A phenylalanine on a helix of the target, with a leucine one turn away and a tyrosine just beyond the helix end, forms the oily center of this binding site. The target is NAD(P)H-dependent oxidoreductase subunit E from Bacteroidales, possibly just one domain of it, and the binder is a 94-residue miniprotein. Every structure and binding effect here is a prediction model's informed guess, and none has been measured.

Target sequence: MPTQSDRIGEILRRFPQIKRNALIPILQAVQDELGYIPEEAIARIGTHLSLPSSKVFGLATFYNQFTFSPVGKYHITVCNGSACHLDGSGALLGEIRKILDIGDGETTRDRLFSLEVQSCLGACGNAPVMAVNGTYYPGVTVKRLREIINQYREDEAR

Starting binder: SALERLIALLRSRDGEEILRIAAEVFRRAKRRIEERGDEEDRGLRDRLDVFQRGLERIEDEEELRAKAILVFEFLVDDYPDIMGPAVEEFLREQ

Folding the sequences together gives this model.
Amino acid sequence: MPTQSDRIGEILRRFPQIKRNALIPILQAVQDELGYIPEEAIARIGTHLSLPSSKVFGLATFYNQFTFSPVGKYHITVCNGSACHLDGSGALLGEIRKILDIGDGETTRDRLFSLEVQSCLGACGNAPVMAVNGTYYPGVTVKRLREIINQYREDEAR
Amino acid sequence: SALERLIALLRSRDGEEILRIAAEVFRRAKRRIEERGDEEDRGLRDRLDVFQRGLERIEDEEELRAKAILVFEFLVDDYPDIMGPAVEEFLREQ
Repeated sequence: MPTQSDRIGEILRRFPQIKRNALIPILQAVQDELGYIPEEAIARIGTHLSLPSSKVFGLATFYNQFTFSPVGKYHITVCNGSACHLDGSGALLGEIRKILDIGDGETTRDRLFSLEVQSCLGACGNAPVMAVNGTYYPGVTVKRLREIINQYREDEAR
Repeated sequence: SALERLIALLRSRDGEEILRIAAEVFRRAKRRIEERGDEEDRGLRDRLDVFQRGLERIEDEEELRAKAILVFEFLVDDYPDIMGPAVEEFLREQ
């Protein structure tokens, strides 16, 4: 089975010319194939294109389709569209930062939880809306958020 | 160089001014792209839009400054024929 390093190498071999205009296409190929952009990929893309790793990473962060942490076992999606923002999605994001120490696009150190913030245009109902691995929790309060996360933690502790 | 002067300007201005400077340089670059009509430059036009939107979403002023500098260093290095003159034109009009 190919390792992550083998897969990154295979992707880079598709871009034999060392032109910097290949940066975004390479990042896109890594994102598509691995589901995120590992630090190893950032470093090897930099070597491949003769760019410092810090510049590769900094430029990649401008593109919202790139994520830099693996998806956790429980992927939390919070809607932060206009209506949800006014109805308190910010309080949910703040509580997630307090109890999980993660923000948008991040994953907990134990890789149990990851967070994605999405714009939600016209997704009405009981805002604010949160999902975990596709299970929807409409009208979620900060208290309910804690209960939901604690339940997943308890399930893993067993 | 013009890039060094632009960077010095970005270091001395607040976040609202950094955004204004970026928008004005990008507008001049987009105009040059349209005037050349070179198909190869179409990707740059799209990148300028991505970068401008990205800069506009940054709330922290020091993060905005660092990323604006990074973007201009990359663009001038990678697209000198478009970005160099756009930066020079902007600076002349200051």

That phenylalanine is the target's F62, and its neighbors are L59 and Y63. The binder's third helix presents R47, V50, F51 and L55 to the site. Its fourth presents K67, L70, V71, F74 and D78, along with E73 and D77, which form salt bridges to the target's K55 and R20, respectively. Substitutions always refer to the binder, and each round is compared with the parent, the leading design at that point.

## Round 1: R47Q

With R47Q, predicted binding is stronger. The arginine rests against the target's I24, whereas the shorter, neutral glutamine only grazes I24 and Y63. These contacts do not explain the gain, though removing a positive charge beside a hydrophobic side chain may help. This variant becomes the parent.

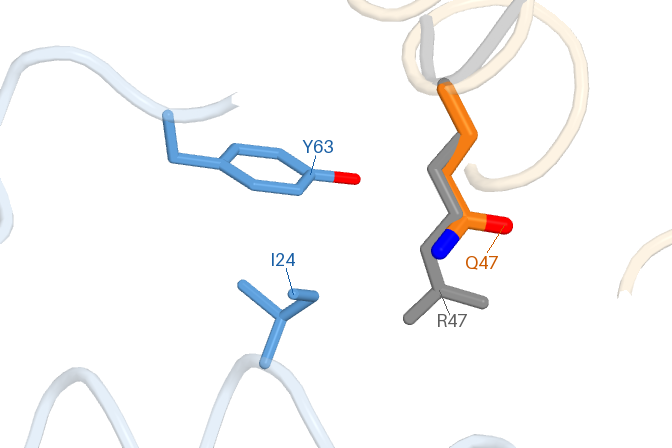
R47Q near the target's I24 and Y63, with the old binder laid onto the new pose, the old side chain in gray, the new one in orange and target residues in blue. Dashes in these pictures mark polar contacts in a single prediction; the text follows the consensus of the predictions, so the two can differ.

## Round 2: F51M

F51M underperforms badly in silico. In the parent, the phenylalanine lies against the target's L59 and F62; with methionine, the model cannot place the binder reliably. Methionine is also hydrophobic, so this spot probably needs the breadth and rigidity of a ring. The parent stays.

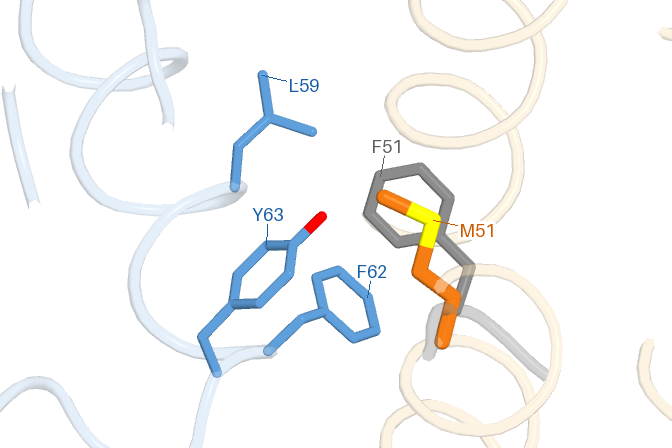
F51M with the target's L59, F62 and Y63.

## Round 3: F51E and D78V

Together, F51E and D78V make the design far less likely to bind, by the model. No dependable complex emerges. Glutamate puts a charge where the ring met the target's L59 and F62, while valine removes the salt bridge that the binder's D78 makes with the target's R20. Round 2 makes the lost ring a likely culprit, but the effects are not separated. Both substitutions are dropped.

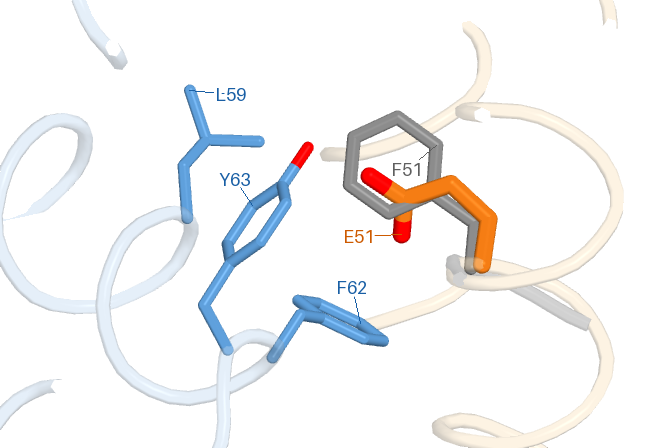
F51E laid onto the earlier design's pose, beside the target's L59, F62 and Y63.

## Round 4: L55V and F74W

Pairing L55V with F74W leaves predicted binding about the same. Valine keeps the leucine's contact with the target's F62. Tryptophan retains the phenylalanine's contacts with the target's L23 and L59 and also reaches its R20 and L51. There seems to be room for a larger ring, but extra contacts need not bring a benefit. The parent is unchanged.

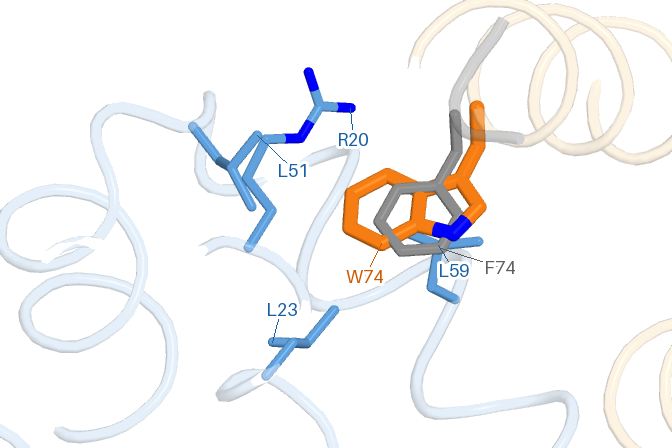
F74W among the target's R20, L23, L51 and L59.

## Round 5: V50E

V50E is computed to be highly unfavorable. The valine sits against the target's F62 and Y63, and with glutamate the binder's placement becomes uncertain. A carboxylate beside these rings would probably give up water without finding a compensating partner. Valine stays.

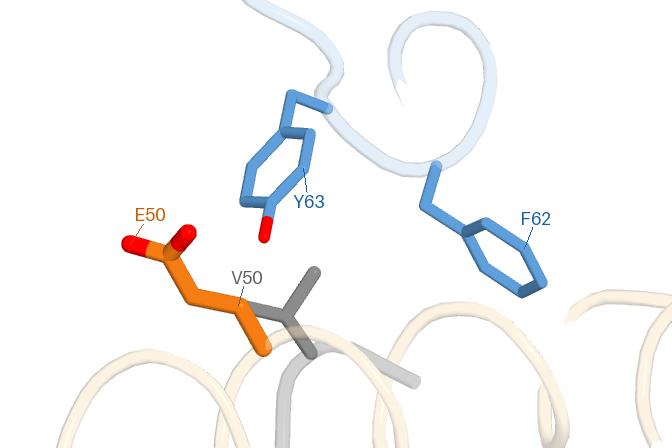
V50E next to the target's F62 and Y63.

## Round 6: L70R

Predicted binding is much weaker with L70R. The leucine nestles against the target's K55, G58 and L59, where glycine's lack of a side chain lets the helices approach closely. Arginine yields no trustworthy pose, plausibly because it is too long for this space and brings positive charge near the target's K55. Leucine is retained.

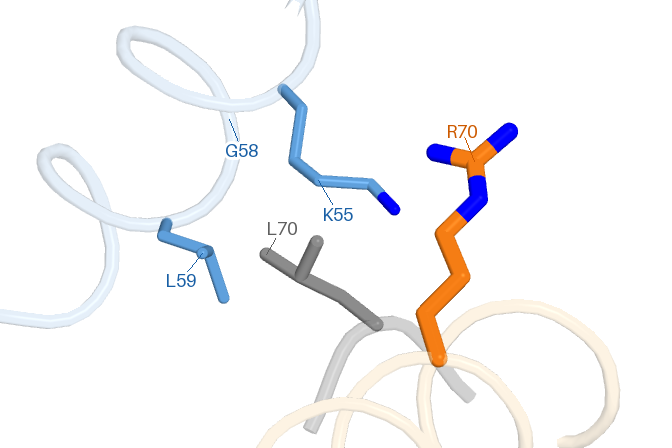
L70R with the target's K55, G58 and L59.

## Round 7: L55Y and D78G

The combination of L55Y and D78G performs about as well as the parent in silico. Tyrosine takes over the contact with the target's F62. Glycine gives up the salt bridge and only brushes the target's R20, while the binder's Y79 now meets the target's N21. The bridge from position 78 looks dispensable, although gains and losses could be cancelling. Neither substitution is kept.

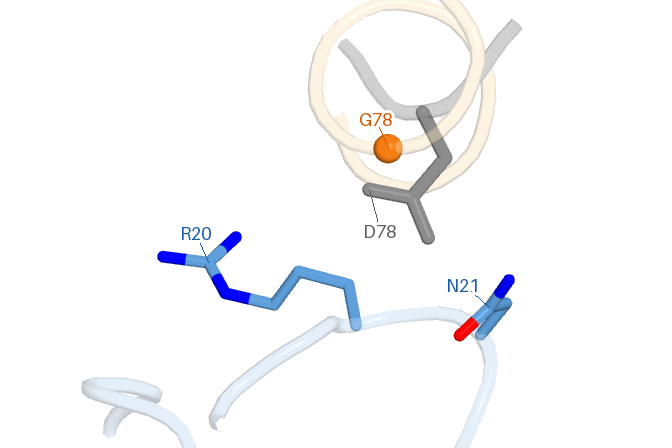
D78G near the target's R20 and N21.

## Round 8: L55G

The modelled interface deteriorates with L55G. Most of the leucine's contact with the target's F62 disappears, and a new hydrogen bond from the binder's R57 to the F62 backbone evidently does not compensate. Since valine and tyrosine were tolerated in their pairs, this position seems to need some hydrophobic bulk. Glycine may also loosen the helix. The parent stands.

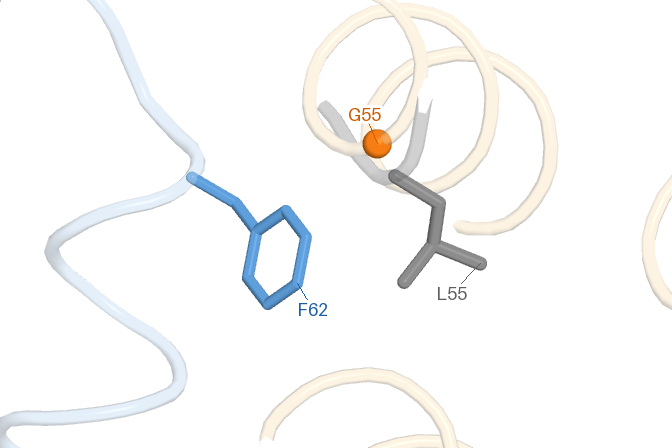
L55G beside the target's F62.

## Round 9: V50L

V50L is computed to be roughly neutral. Valine touches the target's F62 and Y63, while leucine leans on Y63 alone. A modestly larger aliphatic side chain apparently fits without adding anything, so valine remains.

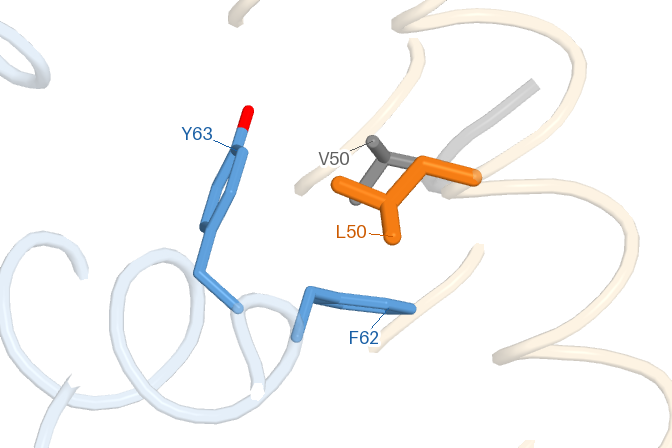
V50L with the target's F62 and Y63.

## Round 10: L55A and L70V

L55A with L70V falls far behind the parent in silico. The model finds no convincing way to dock the variant. Both leucines shrink, one facing the target's F62 and the other its K55, G58 and L59. Thinner hydrophobic packing is a reasonable explanation, but neither substitution can be blamed alone. Both are discarded.

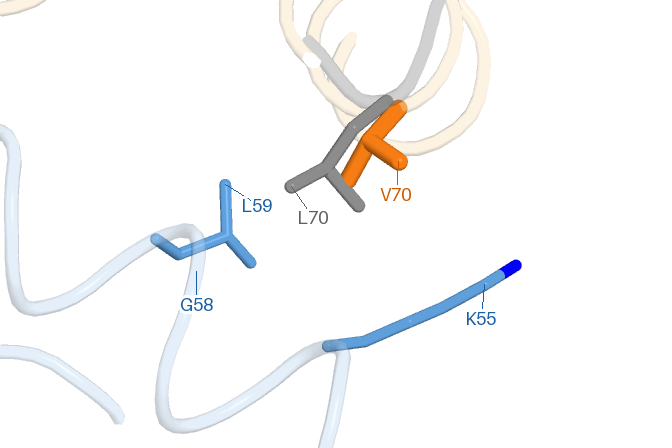
L70V laid onto the earlier design's pose, with the target's K55, G58 and L59.

## Round 11: F51Y and K67R

With F51Y and K67R, the modelled interface improves. Tyrosine preserves the ring against the target's L59 and F62 and now also contacts and hydrogen-bonds to Y63. Arginine keeps the lysine's hydrogen bond to the target's T61 and its contact with F62, and adds a bond to the G58 backbone. Each keeps existing packing while adding a polar interaction, and either could account for the gain. The double variant becomes the parent.

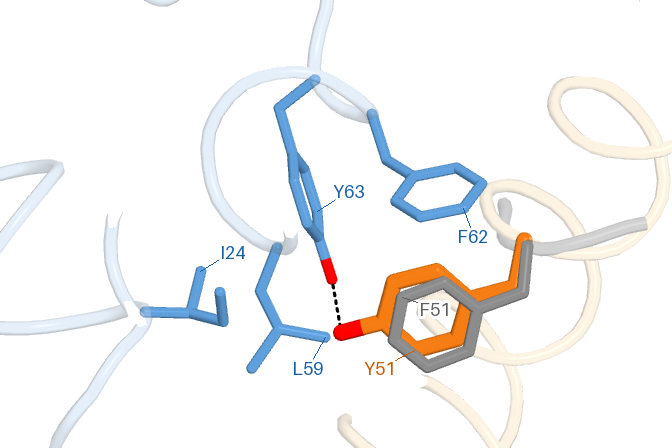
F51Y among the target's I24, L59, F62 and Y63.

## Round 12: R67K and L70F

Combining R67K with L70F makes predicted binding much weaker. Returning to lysine removes the bond to the target's G58 backbone. Phenylalanine keeps the leucine's contacts and adds the target's F62, but interactions vanish elsewhere: the binder's Y51 loses its bond to Y63, its E73 the bridge to K55, and its F74 the contact with L23. The bulky ring may be shifting the helices, though it is never tested alone. The parent is kept.

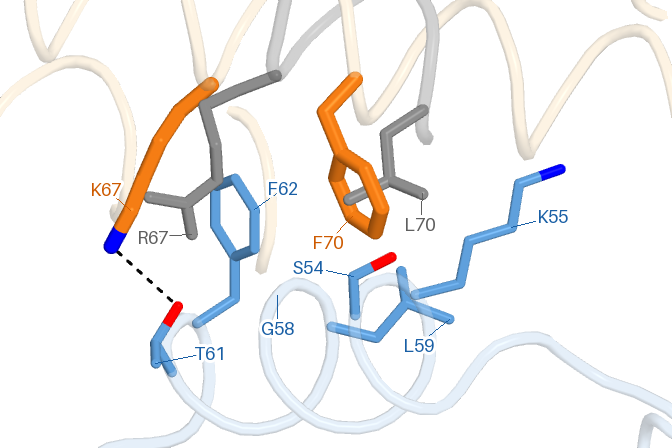
L70F and R67K with the target's S54, K55, G58, L59, T61 and F62.

## Round 13: Q47M and Y51F

Q47M plus Y51F is about as likely to bind as the parent, by the model. Methionine, like glutamine, only skims the target's I24 and Y63. Phenylalanine still meets L59 and F62 but loses the contact and hydrogen bond with Y63. This hints that the binder's R67 mattered more in round 11, unless methionine offsets a loss here. Q47 and Y51 remain.

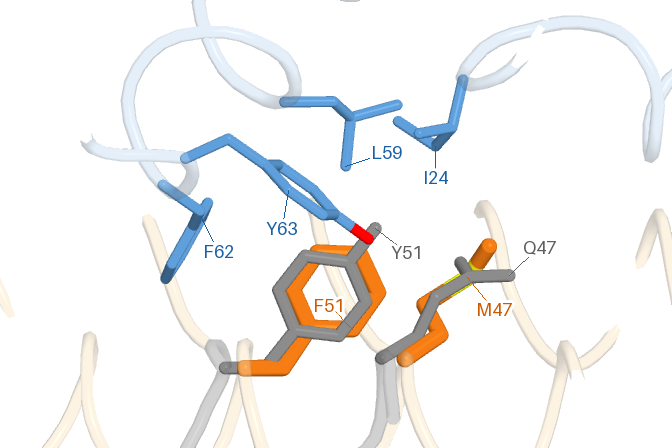
Y51F and Q47M near the target's I24, L59, F62 and Y63.

## Round 14: V50Y

V50Y sharply underperforms in silico. With tyrosine replacing the valine that faces the target's F62 and Y63, no reliable pose is found. Given that leucine fits and glutamate does not, the space probably suits only a compact nonpolar side chain. The parent does not change.

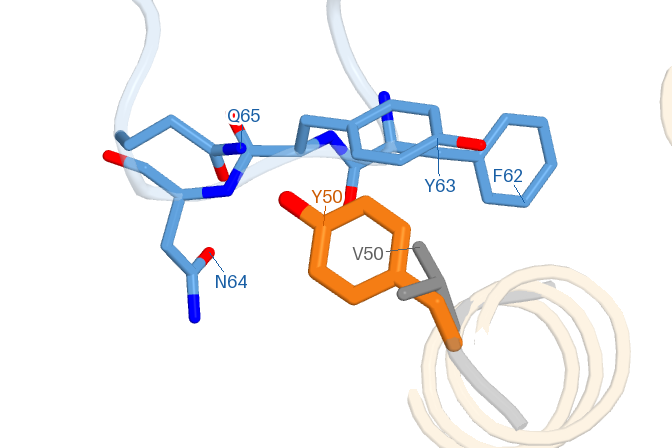
V50Y laid onto the earlier design's pose, beside the target's F62, Y63, N64 and Q65.

## Round 15: D78A

D78A makes predicted binding much stronger. In the current parent, the aspartate touches the target's R20 and N21 and hydrogen-bonds to the N21 backbone, but no longer forms a salt bridge. Alanine keeps both contacts and loses the bond, so the contacts alone do not explain the gain. It may avoid the cost of partly burying a charge, and it favors a helix more than either aspartate or the glycine of round 7. D78A is carried forward.

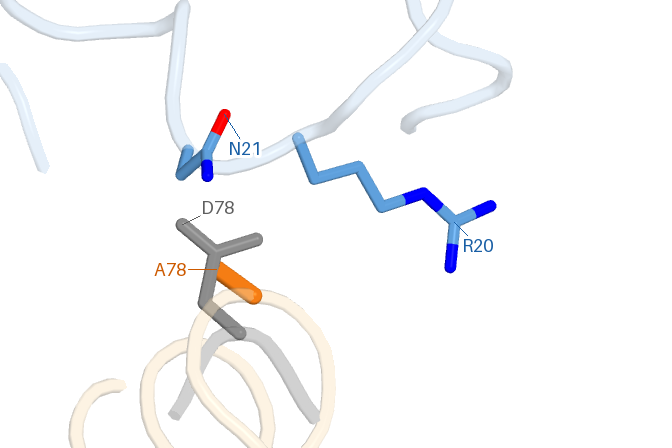
D78A beside the target's R20 and N21.

## The resulting design

The best design overall carries R47Q, F51Y, K67R and D78A. It far outperforms the starting binder in silico, and its interface is predicted with confidence.

Final binder: SALERLIALLRSRDGEEILRIAAEVFRRAKRRIEERGDEEDRGLRDQLDVYQRGLERIEDEEELRARAILVFEFLVDAYPDIMGPAVEEFLREQ

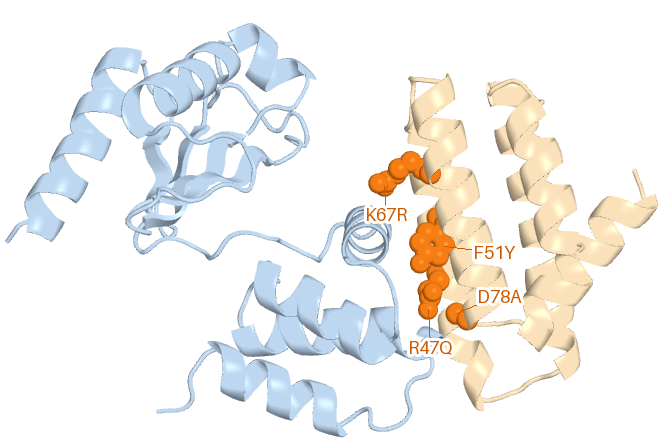
The whole final complex, with the target in pale blue, the binder in pale orange and side chains that differ from the start as orange spheres.

## What this target wants

The predictions favor a close hydrophobic fit around the target's L59, F62 and Y63. On the binder, that means phenylalanine or tyrosine at 51, valine or leucine at 50, leucine at 70 and some hydrophobic bulk at 55. An aromatic ring at 74 covers the target's L23 and L59, and the binder's V71, never varied, also meets F62.

Around that core, the model favors glutamine over arginine at binder position 47 and alanine over aspartate at 78. Arginine at 67, bonding to the target's G58 and T61, is favored in combination with Y51. The binder's E73 and D77 pair with the target's K55 and R20, although their contribution is untested.

The predictions argue against charge at 50 or 70, a bulky ring at 50, losing the ring at 51 and glycine at 55. Resizing L70 in either direction also looks risky, though that evidence comes from paired substitutions.